# Reading an antibody's interface with ferredoxin

The surface this antibody covers on ferredoxin, a small electron-carrier protein, is a patchwork of short helices, strand edges and cysteine-bearing loops, with charged residues around its rim.

Target sequence: MKVTLIPERCIACGLCQTYSDLFDYHDNGIVKFYQDDQLLAKEVESQPEILEAIKNCPTRALLKD

Starting antibody Fv: VH: QVQLVQSGAEVKKPGSSVKVSCKASGGSSSKDLISWVRQAPGQGLEWMGWIIRKFDETNYAQKFQGRVIITADESSNTAYMELNSLKSEDTAVYYCAKYTRQSDPDNPRNFLLIIDIWGQGTMVTVSS VL: DIVLTQTPLSLPVSLGDQASISCRSSQSLVTSNGHTFLHWYLQKPGQSPKLLIYKVSNRASGVPDRFSGSGSGTDFTLKISRVEAEDLGVYFCSQNLHSFPDTFGAGTKLELK

A model of the two together, with the target as the first chain:
Amino acid sequence: MKVTLIPERCIACGLCQTYSDLFDYHDNGIVKFYQDDQLLAKEVESQPEILEAIKNCPTRALLKD
Amino acid sequence: QVQLVQSGAEVKKPGSSVKVSCKASGGSSSKDLISWVRQAPGQGLEWMGWIIRKFDETNYAQKFQGRVIITADESSNTAYMELNSLKSEDTAVYYCAKYTRQSDPDNPRNFLLIIDIWGQGTMVTVSS
Amino acid sequence: DIVLTQTPLSLPVSLGDQASISCRSSQSLVTSNGHTFLHWYLQKPGQSPKLLIYKVSNRASGVPDRFSGSGSGTDFTLKISRVEAEDLGVYFCSQNLHSFPDTFGAGTKLELK
């Protein structure tokens, strides 16, 4: 599945990393992919913890297709 | 430091509505998450809902869905909570609250937004 | 919704006593990466709540080290090693495991005997 970040919708809540290490944060708390500061979309294997992180994002800053 | 200042106490009749204001000052951001939490006399705290002013996005507790309307005015840094069809059990102090980022001292990249900054509260009394 | 049950509801103490307050959750407050979403607030008489401890055991800024939190899963404890007069008030546990809703315990009133 393809996971897409929308940083401008992120409120820096810190919740997504508590589910999955796919996600990490800039110094201001805005979401990014682990070990990649610039990438906004990534093809990943579907995992329950990634789906939970997306489901629980309060502002829909994380999308799947 | 962000401060939240709320409108004054109100006395209301059953069946009416109340609208409480919450003005943020001291560097509040339009992306700030503002929650409304109430406390009935001698009781605990009950989360009602939240808004992000920049996105005009709200989420409501299921108990209040259909009765609560949370809005914001970006130009005045003010959020509002309107509760309709008031009943005597809605007598409570109503708080607005802002989340702040709290990080683990040993691992700063592990953090969470947690309710931290509270308004002074607004007493709403519903009586006939 | 996640229910938090606090015990006791009232805790009479003398100044200098050790105090212990319990919070039990209706479900685990731990995420898949092991983060635990249990927090404590103090509401002093006539004041708004103030954050005391977050994520089980971390003291908020300016909170004295006589306050400590512990616990895991569903069972959590707040301890005060020596109660001082400014510690009197109502203590609430809270959780925010799933972005919303936040839920709170009913409170424990710490008061003088």

H: and L: mark the binder's heavy and light chains, and residues without a prefix belong to the target. Numbering runs sequentially along each chain. All structures and binding effects here are computed rather than measured, so they could be mistaken. Each mutant is compared with the working design, the best one so far.

## Around T18 and I11

In CDR-L1, L:S32 hydrogen-bonds to the Y19 backbone and rests against E49, while L:F37 lies on L15 and T18. What does L:S32G + L:F37L do to recognition of the target?

Prediction: recognition improves, and this becomes the working design. Both new residues only graze the target, but H:L112 now meets L15, and L:N33 gains a backbone hydrogen bond to Y19 and contact with S20. H:L113 loses I11. Smaller side chains may let their neighbours settle closer, though neither mutation can be credited alone.

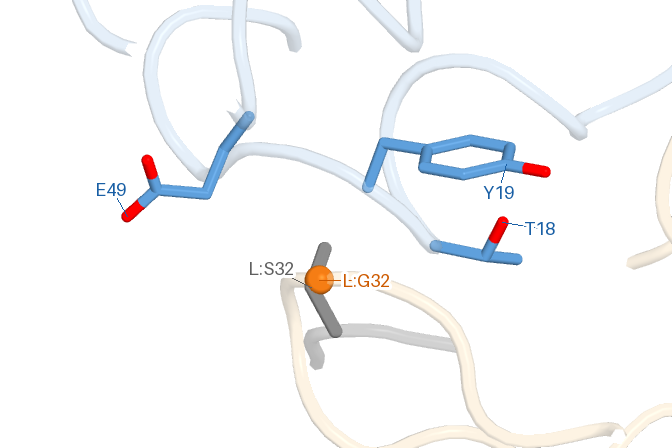
L:S32G beside T18, Y19 and E49, with the old side chain gray, the new one orange and target residues blue. These views use one predicted model apiece and draw its polar contacts as dashes; the text follows the consensus of the predictions, so the two can differ.

H:L33, in CDR-H1, sits against I11. Does H:L33I improve, impair or maintain binding?

Prediction: it likely maintains binding, so leucine stays. Isoleucine touches I11 too, suggesting that either hydrophobic shape serves.

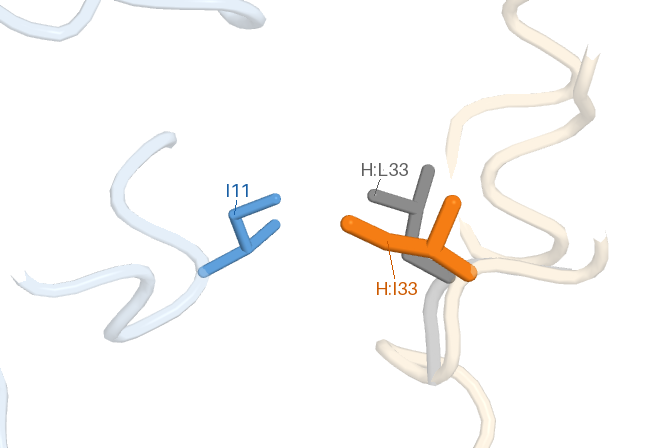
H:L33I next to I11.

L:T31 hydrogen-bonds to the T18 backbone and nestles against T18 and Y19. Is there any binding penalty from L:T31W?

Prediction: yes, a large one, and the mutant is dropped. Tryptophan still touches both residues, but the hydrogen bond goes. L:N33 also loses its backbone bond to Y19 and its packing on Y19 and S20. The bulky ring probably pries the loop away from a surface that suits a small hydroxyl-bearing residue.

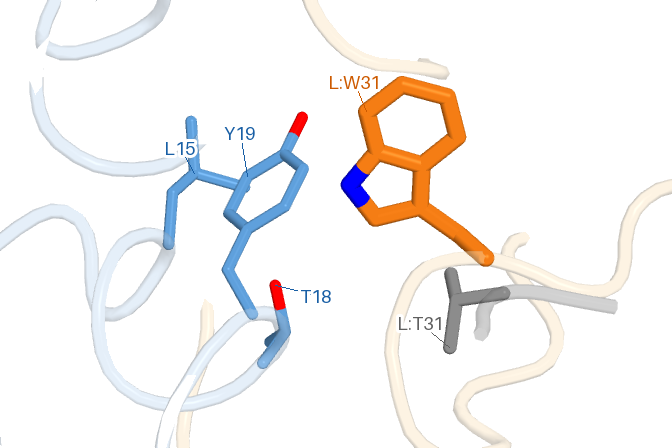
L:T31W with L15, T18 and Y19, the old binder overlaid on the new pose.

Further along CDR-L1, L:H35 leans on T18. How does L:H35P affect affinity?

Prediction: affinity falls sharply, so histidine is kept. Proline still reaches T18, yet in CDR-L3, L:H98 and L:S99 lose their contacts with N56. Proline restricts the backbone and lacks an amide hydrogen, so it may distort CDR-L1 and shift how the light chain sits.

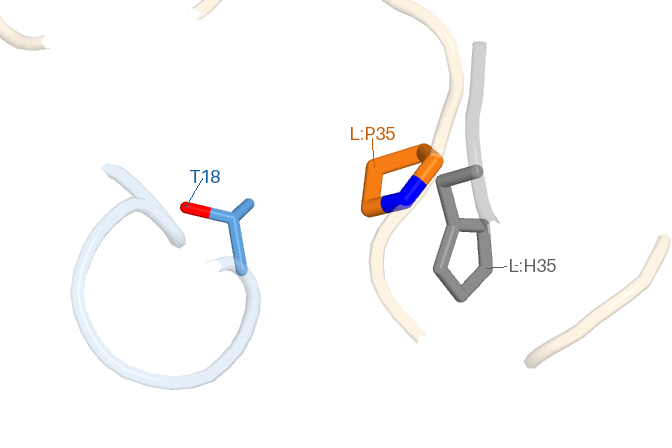
L:H35P at T18, with the old binder superimposed on the new pose.

## The C13 backbone and the Q17–D21 stretch

H:L113, in CDR-H3, touches A12 and C13 and shares a backbone-to-backbone hydrogen bond with C13. Is binding lower or higher after H:L113N?

Prediction: neither, and leucine remains. Asparagine gives up A12 but keeps the C13 contact and hydrogen bond. That bond needs no particular side chain, which may explain why a polar replacement is tolerated.

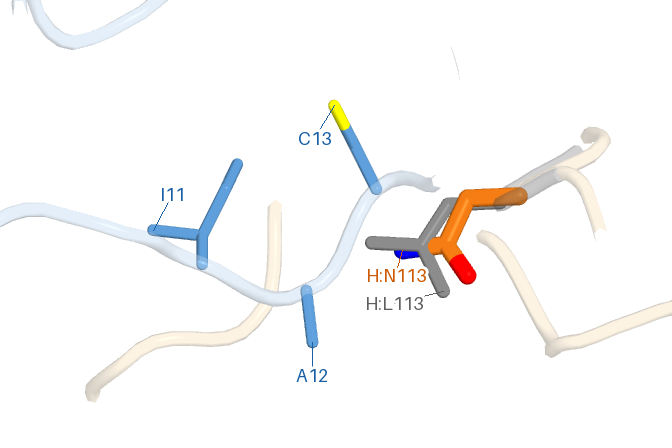
H:L113N alongside I11, A12 and C13.

L:N33 hydrogen-bonds to D21 and the Q17 backbone, pairs its own backbone with those of T18 and Y19, and packs along T18 to S20. L:H98 rests on N56. How well is the target recognised after L:N33G + L:H98Y?

Prediction: recognition looks essentially the same, and the pair is not adopted. Glycine keeps only the backbone bonds to T18 and Y19, while tyrosine brushes Y19, E52 and N56. Either both mutations matter little or their effects cancel.

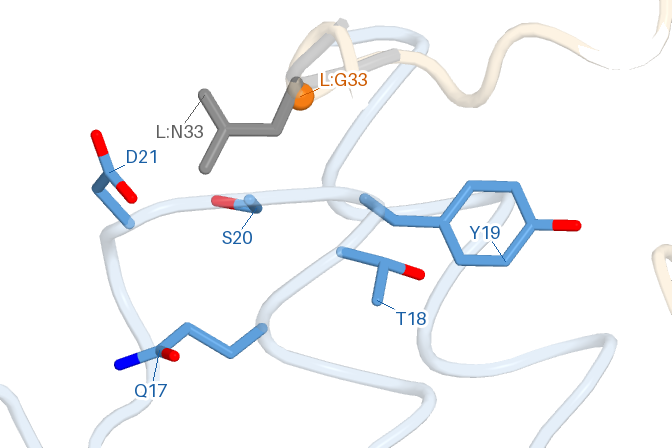
L:N33G, from the double mutant, with Q17, T18, Y19, S20 and D21.

Does L:N33G alone, removing the side chain that reaches Q17 and D21, improve, impair or maintain binding?

Prediction: it likely maintains binding, and the working design keeps asparagine. The two backbone bonds survive again, although L:H98 slips off N56. The main chain seems to do the useful work here, perhaps because exposed side-chain hydrogen bonds gain little over bonds to water. By comparison, L:H98Y appears to have added little.

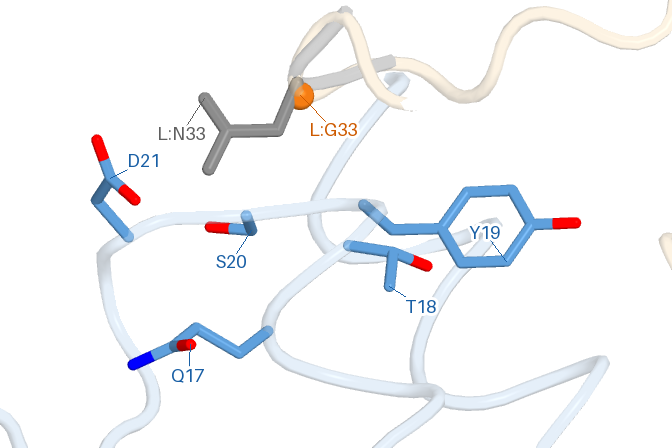
L:N33G on its own, facing Q17 through D21.

L:L37 makes only glancing contact with L15 and T18. Does L:L37Y carry a binding penalty?

Prediction: yes, a heavy one, so leucine stays. Tyrosine presses on T18, but H:L112 loses L15, and L:T31 loses both its bond to the T18 backbone and its contact with Y19. A ring here probably crowds the neighbours. That fits the starting design, where phenylalanine held this position and H:L112 also lacked its L15 contact.

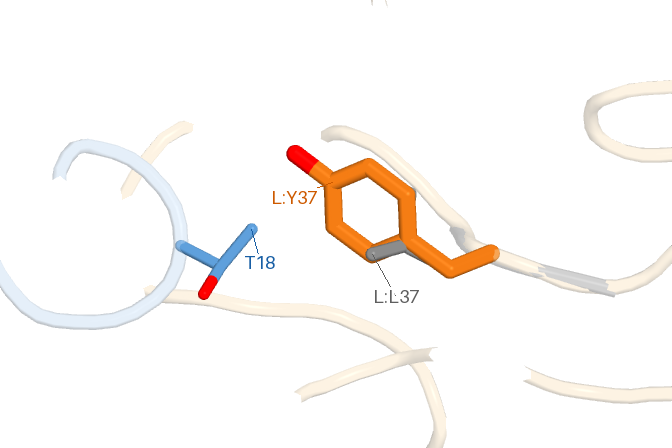
L:L37Y against T18, with the old binder laid over the new pose.

## CDR-L3 and CDR-H3

L:L97, in CDR-L3, hydrogen-bonds to Y19 through its backbone. What is the effect of L:L97I on affinity?

Prediction: affinity increases, and the mutation joins the working design. Isoleucine makes the same bond, so the contacts do not explain the gain. Its branch close to the backbone might help steady the loop.

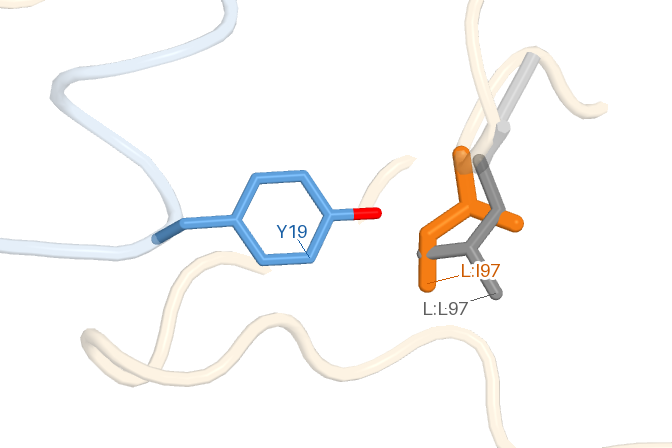
L:L97I near Y19.

H:D106, in CDR-H3, has no lasting contact with the target. Is binding lower or higher with H:D106N?

Prediction: essentially the same, so aspartate is retained. Asparagine also stays clear of the target, and the negative charge here seems to matter little.

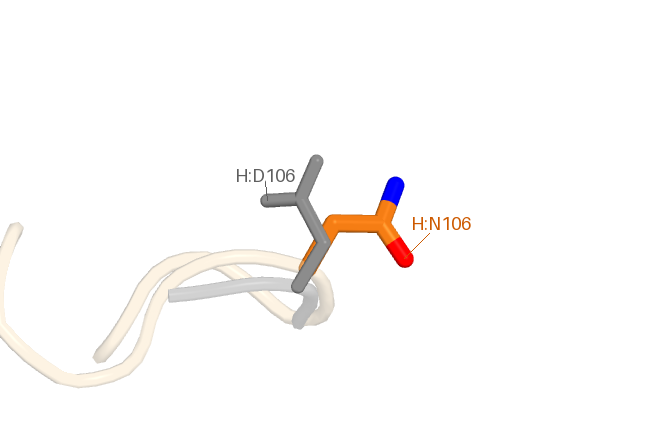
H:D106N, with no target residue near enough to show.

L:P101, in CDR-L3, likewise has no steady partner on the target. How does L:P101R change recognition?

Prediction: recognition improves, and the working design takes on the arginine. It makes no stable target contact itself, but nearby L:S99 trades its packing on P58 for additional hydrogen bonds to N56. H:K31 gains I11, while H:I52 loses T59 and H:L113 loses A12. The benefit is probably indirect: replacing proline may let the loop bring L:S99 into a better position.

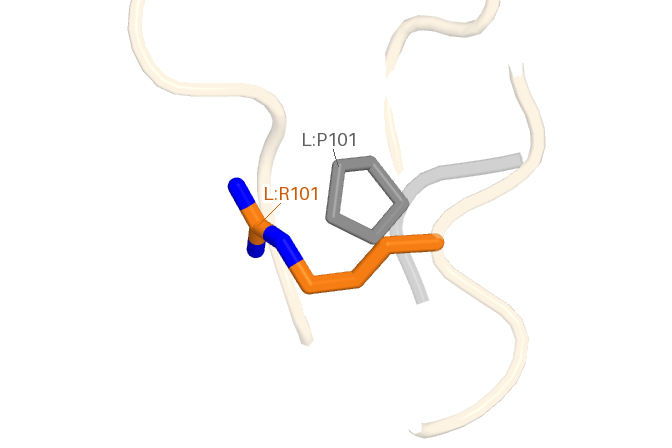
L:P101R, with no target residue close enough to be drawn.

H:N110, in CDR-H3, hydrogen-bonds to Q17. Would H:N110G improve, impair or maintain binding?

Prediction: it likely maintains binding, and is not carried forward. Glycine hardly reaches Q17, but H:N107 now forms a hydrogen bond to it. A second polar residue in the loop apparently makes up the loss.

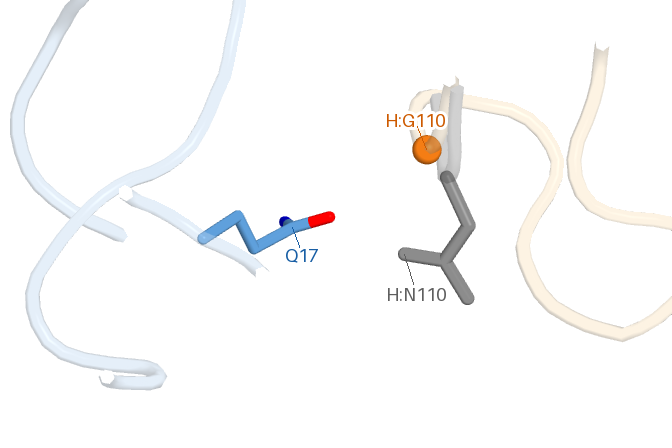
H:N110G beside Q17.

## The loops around I11, C13 and P58

H:K31, in CDR-H1, hydrogen-bonds to the backbones of E8 and C10 and lies against I11. Any binding penalty from H:K31Y?

Prediction: none, and no bonus either, so lysine stays. Tyrosine keeps the I11 contact without either hydrogen bond. Those bonds may be worth little, or the ring's packing may compensate.

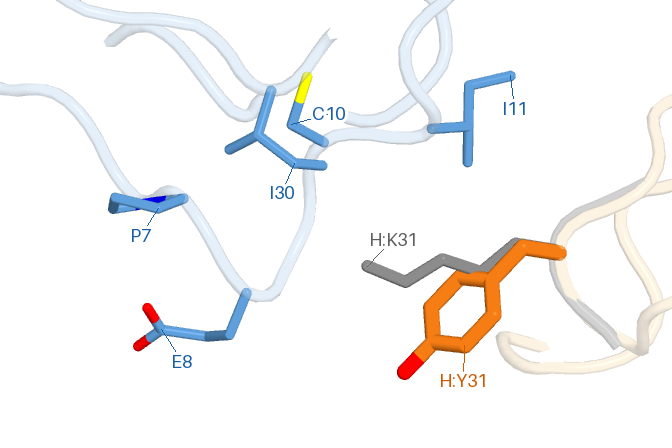
H:K31Y among P7, E8, C10, I11 and I30.

H:I52, in CDR-H2, rests on I11, and L:F100, in CDR-L3, covers C13, L15 and P58. What does H:I52A + L:F100N do to affinity?

Prediction: affinity drops steeply, and the pair is discarded. Alanine leaves I11 and just grazes T59, while asparagine scarcely reaches the phenylalanine's partners. H:K31 loses its hold on E8, C10 and I11. New contacts from H:L33 to I11, H:F55 to E8 and H:L112 to T18 accompany the shift. Uncovering two hydrophobic spots is the likely cost, but the blame cannot be divided.

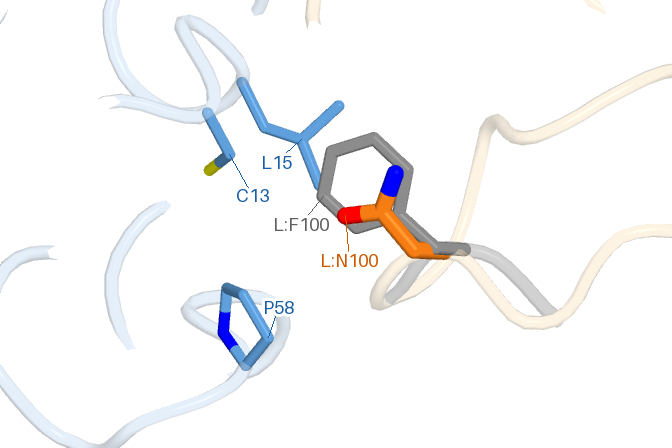
L:F100N, from the double mutant, with C13, L15 and P58.

L:H98 now lightly touches Y19 and N56, and L:F100 still covers C13, L15 and P58. Is binding lower or higher after L:H98M + L:F100V?

Prediction: lower, so both original residues stay. Methionine only skims N56, while valine keeps all three of the phenylalanine's partners. L:S99 loses a hydrogen bond to N56, and the heavy chain gains some contacts and sheds others. Valine may fill the patch less completely than a ring, though the methionine could also be responsible.

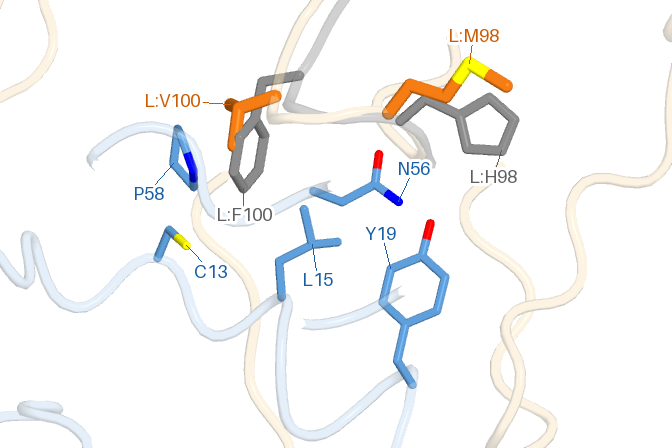
L:F100V and L:H98M with C13, L15, Y19, N56 and P58.

H:F111, in CDR-H3, fits against A12, C13, G14, Y25 and G29, while L:L37 grazes L15 and T18. How is recognition affected by H:F111L + L:L37Y?

Prediction: recognition suffers badly, and the working design is unchanged. The heavy-chain leucine holds on to Y25 alone, and the tyrosine again presses on T18. A flat ring plausibly suits a surface lined with glycines, but L:L37Y already has a large predicted cost by itself, so the effect of H:F111L remains unknown.

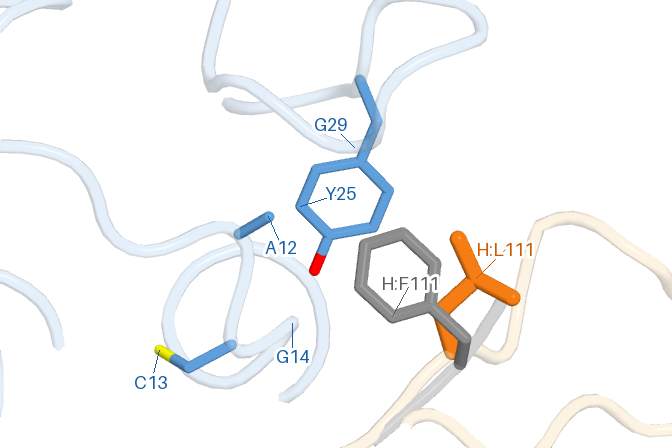
H:F111L, from the double mutant, with A12, C13, G14, Y25 and G29.

## What ferredoxin wants from a binder

The best design carries L:S32G + L:F37L + L:L97I + L:P101R. It is predicted to bind far better than the starting antibody, and its interface is modelled with confidence.

Final sequence: VH: QVQLVQSGAEVKKPGSSVKVSCKASGGSSSKDLISWVRQAPGQGLEWMGWIIRKFDETNYAQKFQGRVIITADESSNTAYMELNSLKSEDTAVYYCAKYTRQSDPDNPRNFLLIIDIWGQGTMVTVSS VL: DIVLTQTPLSLPVSLGDQASISCRSSQSLVTGNGHTLLHWYLQKPGQSPKLLIYKVSNRASGVPDRFSGSGSGTDFTLKISRVEAEDLGVYFCSQNIHSFRDTFGAGTKLELK

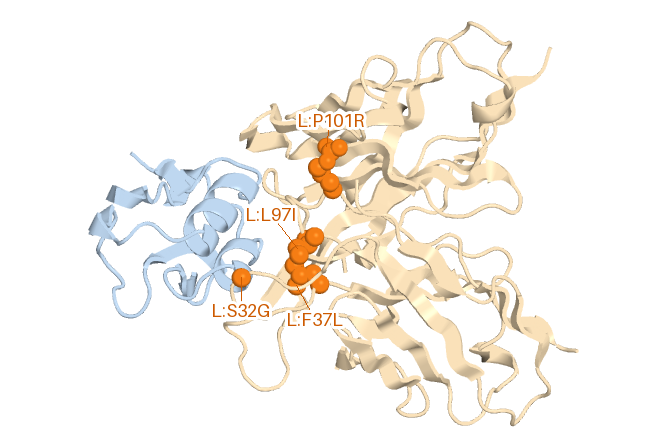
The whole final complex, with ferredoxin pale blue, the binder pale orange and side chains that differ from the start as orange spheres.

The predictions favor hydrophobic cover over I11, C13, L15 and P58. H:I52, H:F111 and L:F100 supply much of it, and every mutant that shrinks one of them fares worse, though always alongside a second mutation. H:W50 on P58 and the salt bridges from H:E57 to R9 and R60 and from H:R109 to D24 and D27 round out the model but are untested.

Along T18 and Y19, the predictions favor a close-fitting CDR-L1 that bonds to the target's backbone: threonine at L:31, histidine at L:35 and leucine at L:37, introduced together with glycine at L:32. In CDR-L3 they prefer isoleucine at L:97 and arginine over proline at L:101, with L:S99 bonding to N56. There is more freedom at L:33 and H:113, where backbone bonds survive substitution, and at H:31, H:33, H:106 and H:110.

The changes to avoid are tryptophan at L:31, proline at L:35 and tyrosine at L:37. Each still touches T18, yet each costs other residues their contacts and is predicted to weaken binding greatly.